# Swapping residues in an antibody against cysteine-rich VLP

The target was cysteine-rich VLP from Lachnobacterium bovis.

Target sequence: METKEETRYCRQCLLMDQAREGREKLDKYLSIIKKQDKTDEREYLRRLDLCRKCEKLVDATCSSCGCYVEFRAAVKHGKCPNNIW

Starting antibody Fv, with heavy chain (HC) and light chain (LC) each numbered sequentially: VH: DVQLVESGGGLVQPGGSRKLSCAASGFTFRFYAMHWVRQAPEKGLEWVAYIYNILDIIYYADTVKGRFTISRDNPKNTLFLQMTSLRSEDTAMYYCARDPGLLSRKGRDETVWGAGTTVTVSS VL: DIQLTQSPASLAVSLGQRVTISCRASESLDYNGVSFLQWYQQKPGQPPKLLIYAASRLASGVPARFSGSGSGTDFSLNIHPVEEDDIAMYFCQQDHGFIWTFGGGTKLEIK

The predicted pose of the binder on its target:
């Protein structure tokens, strides 16, 4: 069900997490997302509000996928691995 | 030694301007959304403004909208509140506060408050 | 915006008694079994100090004589036994969304 663009950004999310510097460079990683693939501001905040309240949130990452929620939520056609959004 | 230190308060005439600063230390500032909260003498707490950590996402209380501007300089670990068109009802102790954020829902970092800086608007 | 209504506005009790402070929200503060409501204590000349988060969870270093309860729109802070150190203002606060709102506050005095 993932688009080609969504799969590319998911791989980048994993690289960010593996580097252990991912959150410190989050603004840099967000800039890699093409404008057409970025979640609009209202939907981004909606997704972050749901992640903020989720049991799976651990240190800004989702324990189901290991990705920083701020990055995963920013990919327009991305999906929450727990189907919350 | 997580700390927030506000500065820039003082006496100002109605219609005047004042810029408050909040210096953050002991934590990675750019990971946290921030708030300004004020408290008029012998009154309750009034939320003033919110700024997200890495995008230009900002909210204001209706009472200050159009007159106050919240901003941040992440490399310098500093939060700002630019106040203009000040009125006597803006007289208050101004606190900056760190939002608990996304770092852990269950073990959530507690909200961190500064000691405050006083703005007195008086003719 | 979510409005929080505290009651009473003030009260005076004897040392050792029980105090209950109410906070009512204009809409539910619950999400997935968790209530997004905090209680703060504020002593004169000091910033607010967190007592309770998520409606009922005791913040680090806070004595067990403080407790919180409630869900949905109705919440309570309980203090028992009241000690002299508890003379303060108490505020409920919500963070169900990104914007905070506070209750009007409750002033606790000792008779």
């Amino acid at each position: 069900m993932e688009t080609k663009e969504e799969t590319r950004y998911c791989r980048q999310c994993l690289l960010m997490d593996q580097a252990r510097e991912g959150r410190e460079k989050l603004d840099k990683y967000l800039s890699i997302i093409k404008k057409q693939d970025k979640t609009d501001e209202r939907e981004y905040l909606r997704r972050l509000d749901l992640c903020r309240k989720c049991e799976k949130l651990v240190d800004a990452t989702c324990s189901s996928c290991g990705c920083y929620v701020e990055f995963r939520a920013a990919v327009k056609h991305g999906k929450c691995p727990n189907n919350i959004w | 030694d997580v700390q927030l230190v506000e500065s820039g308060g003082g006496l100002v005439q109605p219609g005047g301007s004042r810029k408050l600063s909040c210096a953050a230390s002991g934590f990675t500032f750019r990971f946290y959304a921030m708030h300004w909260v004020r408290q008029a003498p012998e009154k309750g707490l009034e939320w003033v403004a919110y700024i997200y950590n890495i995008l230009d996402i900002i909210y204001y209380a209706d009472t200050v909208k159009g007159r106050f501007t919240i901003s941040r300089d992440n490399p310098k670990n500093t939060l700002f509140l630019q106040m203009t068109s000040l009125r006597s009802e803006d007289t208050a102790m101004y606190y900056c506060a760190r939002d608990p954020g996304l770092l852990s829902r269950k073990g959530r970092d507690e909200t961190v408050w500064g000691a405050g800086t006083t703005v007195t608007v008086s003719s | 915006d979510i409005q929080l209504t505290q009651s009473p506005a003030s009260l005076a009790v004897s040392l050792g008694q029980r105090v209950t402070i109410s906070c009512r929200a204009s809409e539910s503060l619950d999400y997935n079994g968790v209530s997004f409501l905090q209680w703060y204590q504020q002593k004169p000349g000091q910033p607010p100090k967190l007592l309770i988060y998520a409606a009922s969870r005791l913040a680090s270093g806070v004595p067990a004589r403080f407790s919180g309860s409630g869900s949905g729109t109705d919440f309570s802070l309980n203090i028992h036994p009241v000690e002299e150190d508890d003379i303060a203002m108490y505020f409920c606060q919500q963070d169900h969304g990104f914007i905070w709102t506070f209750g009007g506050g409750t002033k606790l005095e000792i008779k």

Every structure and binding outcome here came from a prediction model, and none was measured.

## HC R to K at position 30 and R to E at position 105

HC R30, in CDR-H1, hydrogen-bonded to the backbone of target E24, while HC R105, in CDR-H3, had no stable contact. Swapping both was predicted to impair binding. The mutant could not be placed reliably, leaving it unclear whether the shorter lysine or the charge reversal was responsible.

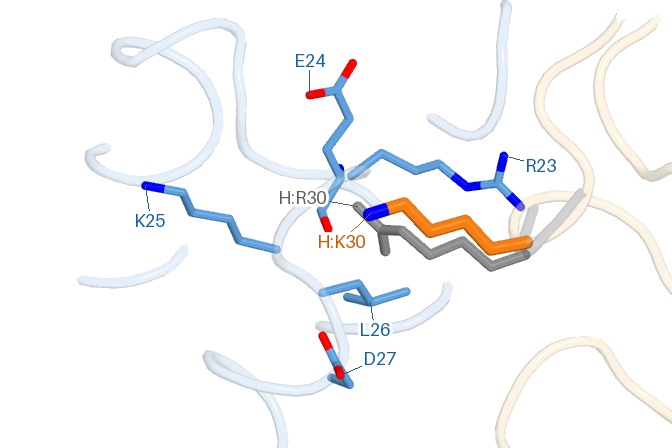
HC R to K at position 30, overlaid on the earlier pose near target E24 and D27, with the old side chain gray, the new one orange and target residues blue. In every panel, a dashed line is a polar contact in that particular model; the text counts only contacts that most of the models share.

## HC D to E at position 99

HC D99, in CDR-H3, had no lasting hold on the target. The glutamate mutant ranked lower than the starting design. Its pose was uncertain, and the contacts offered no explanation.

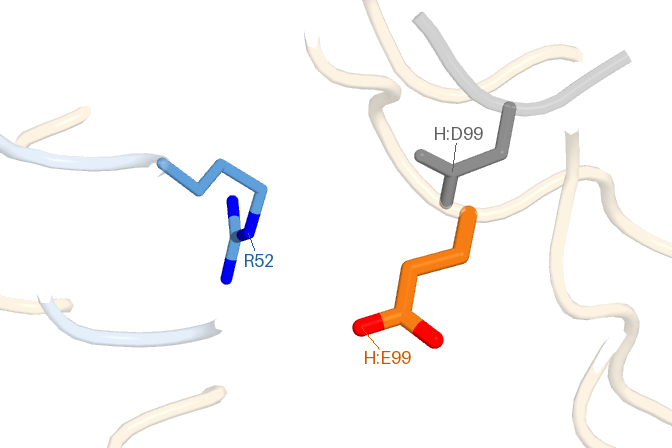
HC D to E at position 99, with target R52.

## HC F to N at position 31 and L to N at position 103

HC F31 lay against target R23 and E24, with a backbone hydrogen bond to R23. HC L103 rested on target R23 and D59. With asparagine at both positions, the mutant ranked about level and was not kept. The new side chains only grazed the target, and HC I57 lost touch with target E41, suggesting that the old packing added little.

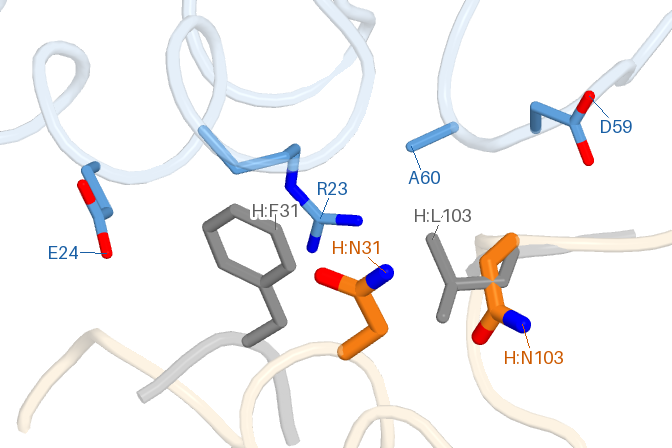
HC F to N at position 31 and L to N at position 103, with target R23, E24 and D59.

## LC F to E at position 36 and G to D at position 97

LC F36, in CDR-L1, leaned on target K53, and LC G97, in CDR-L3, hydrogen-bonded to target R52 through its backbone. The two acidic swaps came out behind in the prediction. No dependable pose emerged, so nearby positive charges were apparently not enough to favor this pair.

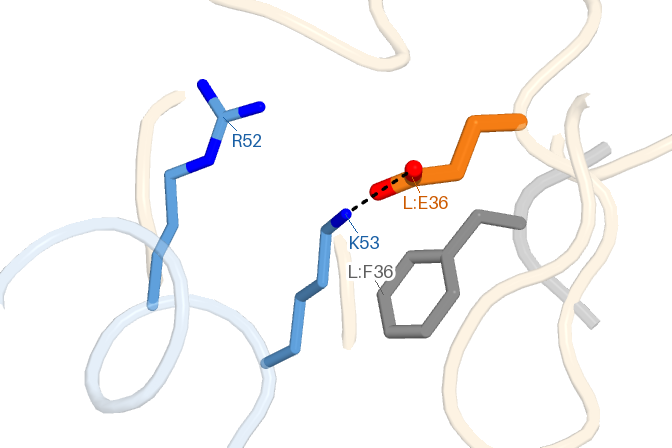
LC F to E at position 36, with target R52 and K53.

## HC L to G at position 102 and R to Y at position 105

HC L102 nestled among target R52, L57, A60, V69 and E70, forming a backbone-to-backbone hydrogen bond with A60. HC R105 had no regular partner. The double swap was expected to reduce affinity, and the pose became uncertain. Glycine probably left the pocket empty, though the tyrosine may also have contributed.

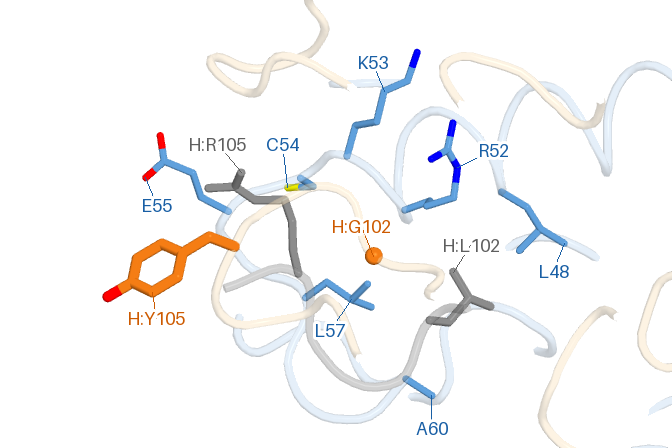
HC L to G at position 102 and R to Y at position 105, overlaid on the earlier pose near target R52, E55, L57 and A60.

## HC L to T at position 103

Threonine alone replaced the HC leucine that touched target R23 and D59. This mutant was predicted to bind better and became the working design. HC T103 merely brushed target L57, and LC D95 lost its salt bridge to target R52, so the contacts did not explain the gain. A smaller, more polar residue may have suited these charged surroundings.

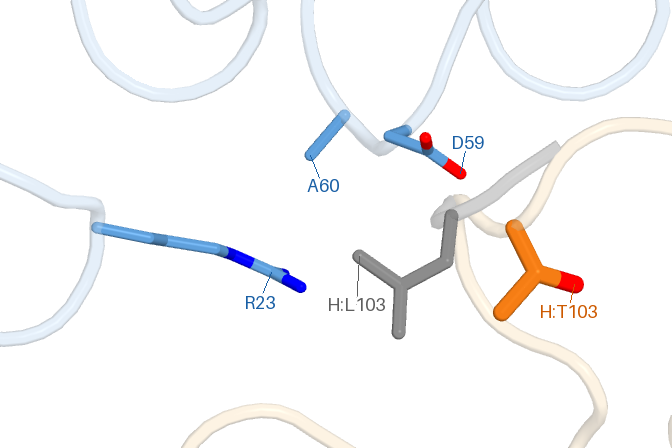
HC L to T at position 103, with target R23, D59 and A60.

## HC R to Y at position 108

HC R108, in CDR-H3, made no consistent target contact. With tyrosine there, the mutant ranked far lower than the working design and had no reliable pose. The arginine may have supported the loop's shape, but the contacts could not show this.

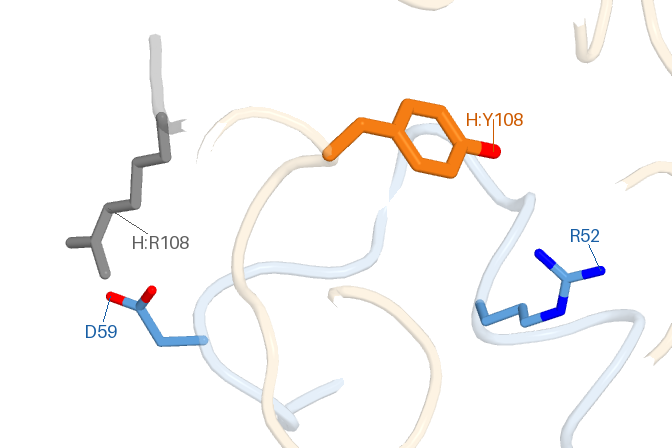
HC R to Y at position 108, overlaid on the earlier pose near target R52 and D59.

## HC R to S at position 30 and Y to F at position 52

In the working design, HC R30 bonded to the backbone of target E24 and formed a salt bridge with target D27. HC Y52, in CDR-H2, sat against target L48. Together the swaps were predicted to impair binding severely. The mutant could not be positioned with confidence, and this pairing alone could not separate their effects.

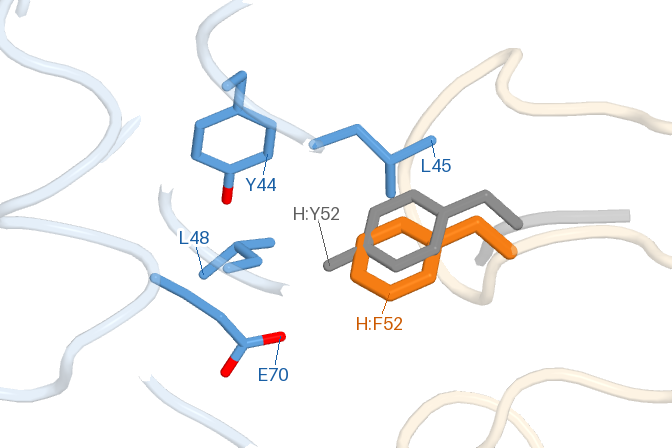
HC Y to F at position 52, overlaid on the earlier pose near target Y44, L48 and E70.

## HC F to I at position 31 and LC F to M at position 36

These phenylalanines touched the target at R23 and E24 (HC F31) and at K53 (LC F36). The mutant came out behind in the prediction, with no trustworthy pose. Both replacements were hydrophobic, so shape may have mattered at one site or both.

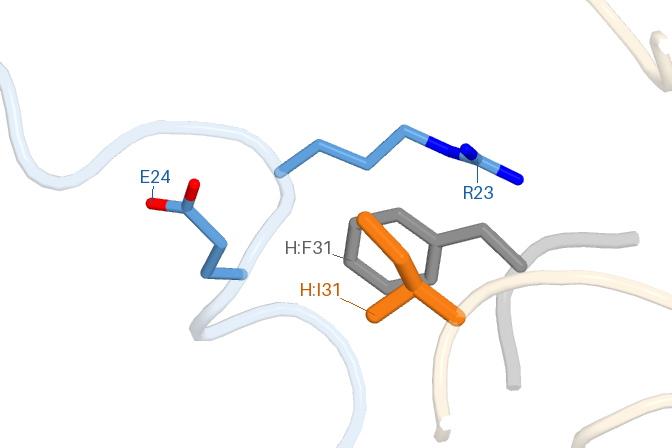
HC F to I at position 31, with target R23 and E24.

## HC I to K at position 57 and LC H to D at position 96

HC I57 rested on target E41 and L45, while the backbone of LC H96 hydrogen-bonded to target R52 and K53. The charged replacements were expected to reduce affinity sharply. The pose was unresolved, though a charge beside target L45 or a disturbed CDR-L3 could each have been costly.

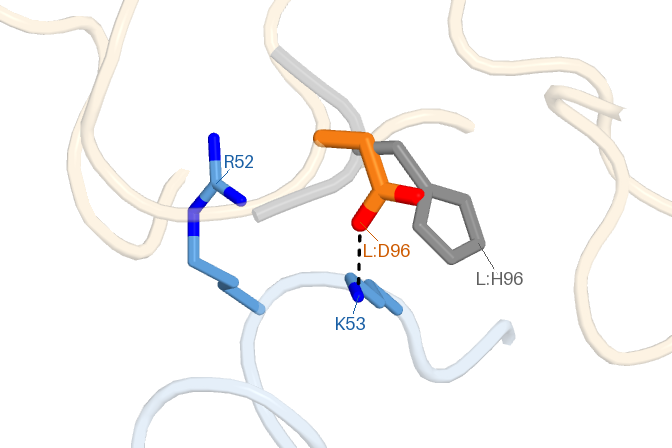
LC H to D at position 96, with target R52 and K53.

## LC G to R at position 97

LC G97 held target R52 through a backbone hydrogen bond. Arginine left predicted binding essentially unchanged and was not adopted. The bond survived, as might be expected for a contact that needed no side chain.

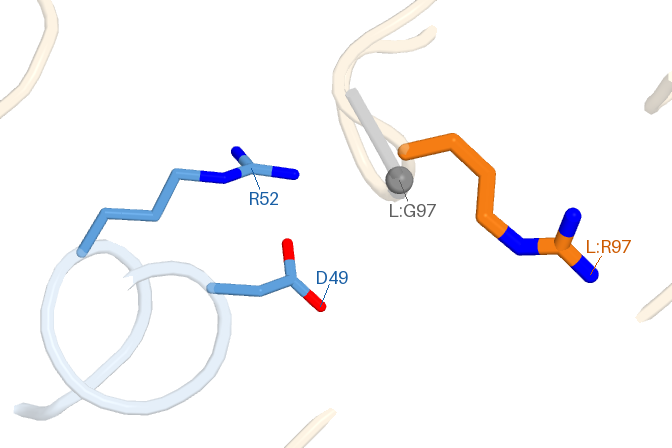
LC G to R at position 97, with target D49 and R52.

## HC Y to F at position 59

HC Y59, in CDR-H2, lay against target L45. The phenylalanine mutant was predicted to bind much worse and gave no credible pose. Only a hydroxyl was removed, and the packing contact did not reveal why it mattered.

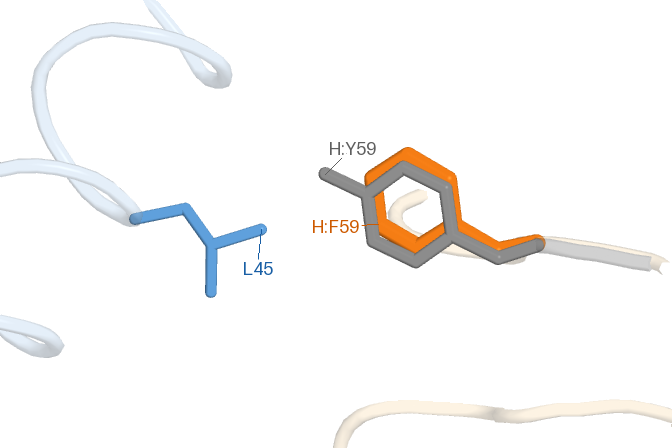
HC Y to F at position 59, overlaid on the earlier pose near target L45.

## HC Y to F at position 52

This time the tyrosine touching target L48 was swapped alone. The mutant ranked far lower, again without a dependable pose, so this swap could account for the earlier double mutant's decline. The hydroxyl had bonded to target E70 in the starting design, hinting at a polar role, although that bond was not evident in the working design.

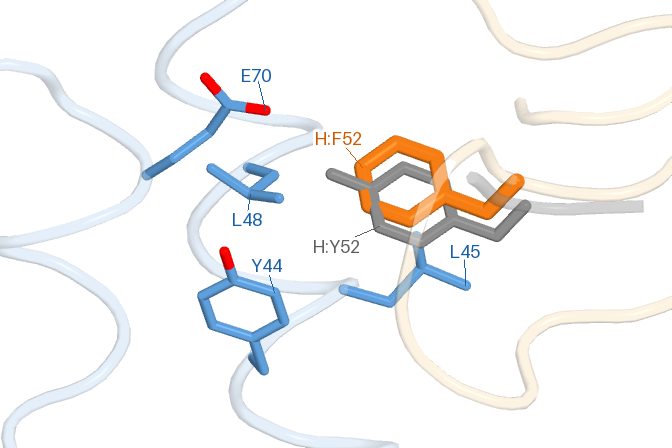
HC Y to F at position 52, overlaid on the earlier pose near target Y44, L48 and E70.

## HC I to S at position 58 and L to F at position 102

HC I58 had no stable target contact, whereas HC L102 occupied the pocket around target L57, A60 and V69. The pair came out ahead in the prediction and was carried forward. HC F102 retained leucine's contacts and also reached target L48, while HC Y52 gained packing and a hydrogen bond with target Y44. Fuller filling of the pocket was a plausible cause, but HC S58, still without a partner, may have helped indirectly.

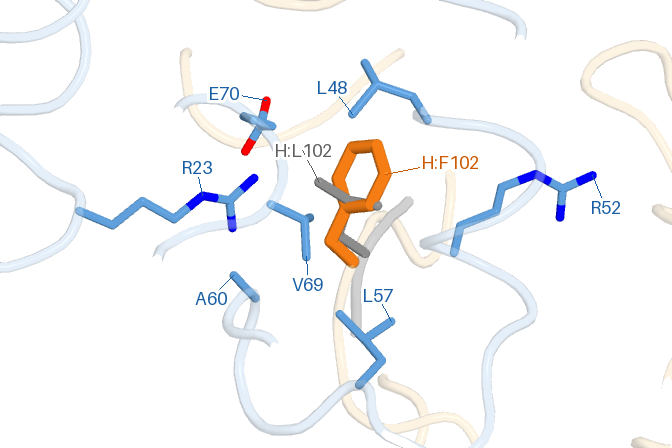
HC L to F at position 102, with target L48, R52, L57, A60, V69 and E70.

## HC F to K at position 102 and LC G to A at position 97

HC F102 filled that pocket, and LC G97 bonded to target R52. Swapping both was predicted to impair binding greatly. LC A97 kept its backbone bond, but HC K102 retained only target L57, touching it and bonding to its backbone. HC Y52 also lost its bond to target Y44. Since LC position 97 had tolerated arginine, the likelier cause was lysine's poor fit to a largely hydrophobic pocket.

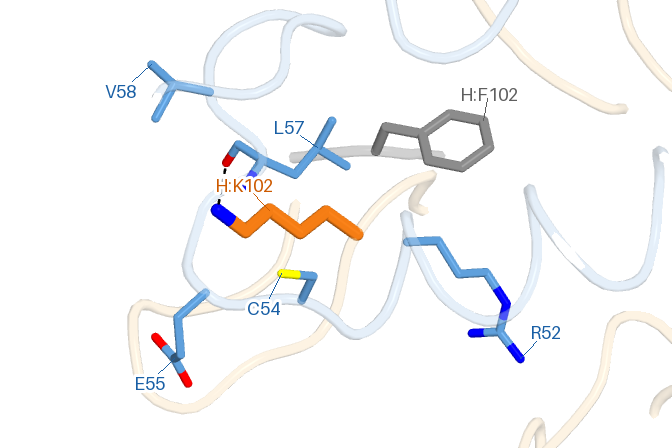
HC F to K at position 102, with the old binder overlaid on the new pose near target R52, E55 and L57.

## HC I to F at position 57 and LC Y to E at position 31

HC I57 contacted target E41 and L45, and LC Y31 lay along target L50 and K53. The mutant ranked lower, and its pose shifted. HC F57 additionally reached target Y44, and LC E31 formed a salt bridge with target R46. Other polar contacts appeared too, but LC H96 and G97 lost their backbone bonds to target R52 and K53, which may have outweighed the additions.

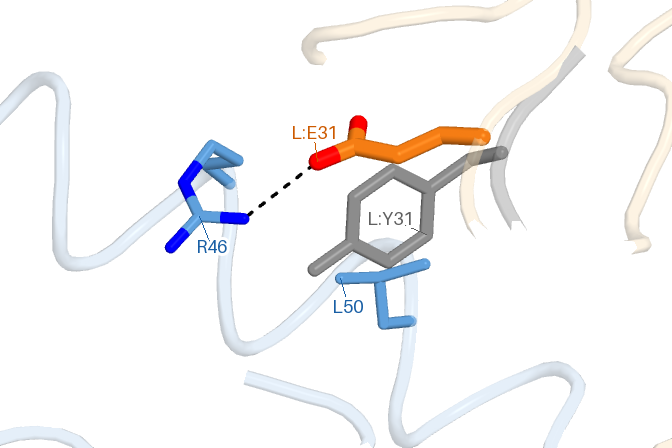
LC Y to E at position 31, with the old binder overlaid on the new pose near target R46 and L50.

## HC R to S at position 30 and I to L at position 54

HC R30 bonded to the backbone of target E24, and HC I54, in CDR-H2, touched target L26 and L30. These swaps were expected to enhance affinity and entered the working design. HC S30 had no persistent contact, but HC L54 extended its packing to target D27 and E70. Leucine may have fitted this helical surface better, though neither swap was tested alone.

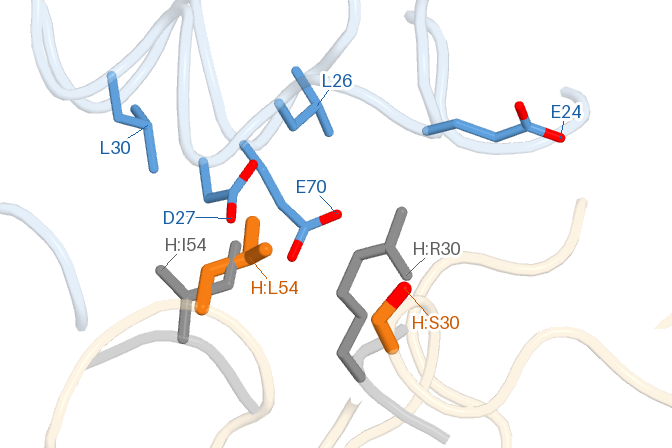
HC I to L at position 54 and R to S at position 30, with target E24, L26, D27, L30 and E70.

## HC Y to F at position 52 in the updated design

HC Y52 now hydrogen-bonded to target Y44 and E70 and nestled against target Y44 and L48. Phenylalanine was predicted to bind worse and was dropped. It touched only target L45, while HC L54 lost target L30. The hydroxyl probably anchored the ring and helped position CDR-H2.

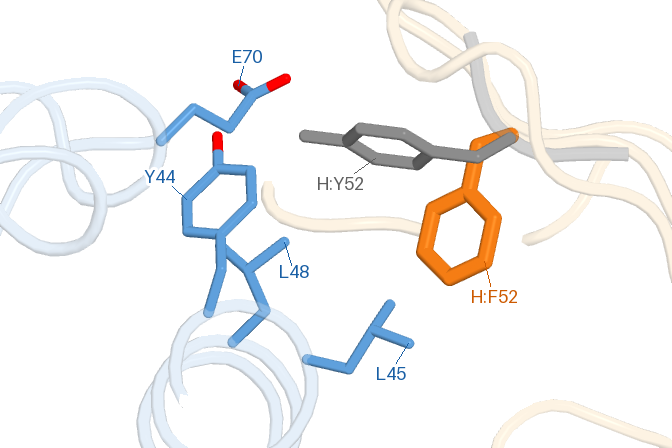
HC Y to F at position 52, with target Y44, L45, L48 and E70.

## The resulting design

The best design carried HC S30, L54, S58, F102 and T103, with the LC unchanged. It ranked far higher than the start, and its predicted interface was moderately confident.

Final sequence: VH: DVQLVESGGGLVQPGGSRKLSCAASGFTFSFYAMHWVRQAPEKGLEWVAYIYNLLDISYYADTVKGRFTISRDNPKNTLFLQMTSLRSEDTAMYYCARDPGFTSRKGRDETVWGAGTTVTVSS VL: DIQLTQSPASLAVSLGQRVTISCRASESLDYNGVSFLQWYQQKPGQPPKLLIYAASRLASGVPARFSGSGSGTDFSLNIHPVEEDDIAMYFCQQDHGFIWTFGGGTKLEIK

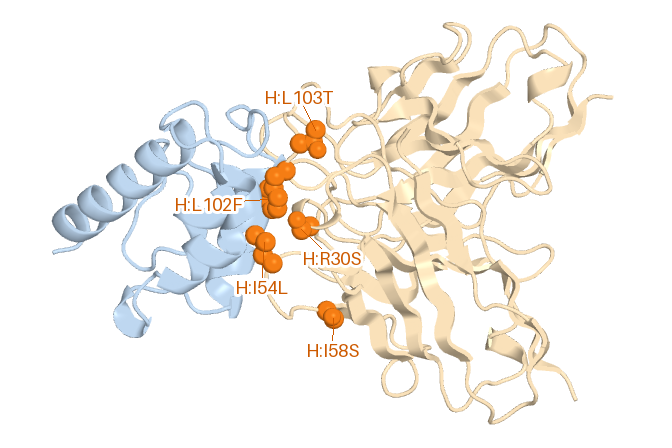
The final complex, with the target pale blue, the binder pale orange and the changed side chains as orange spheres.

## What this target wants from a binder

The predictions favored a large hydrophobic residue at HC 102, filling the pocket lined by target L48, R52, L57, A60, V69 and E70, with small, polar threonine beside it at HC 103. In CDR-H2, they favored tyrosine at HC 52 for bonding to target Y44 and E70, with aliphatic residues at HC 54, 55 and 57 against the target's helices.

On the LC, the preferred pose had the backbone of positions 95 to 97 bonded around target R52 and K53. Aromatic LC Y31, F36 and F98 covered the same target helix from L45 to K53.

The predictions argued against removing the hydroxyl from HC Y52 or Y59, and against HC E99 or Y108, even though the original residues at those last positions lacked steady contacts. Mutants with glycine or lysine at HC 102, or new acidic residues in the LC loops, also ranked lower, although each carried a second swap.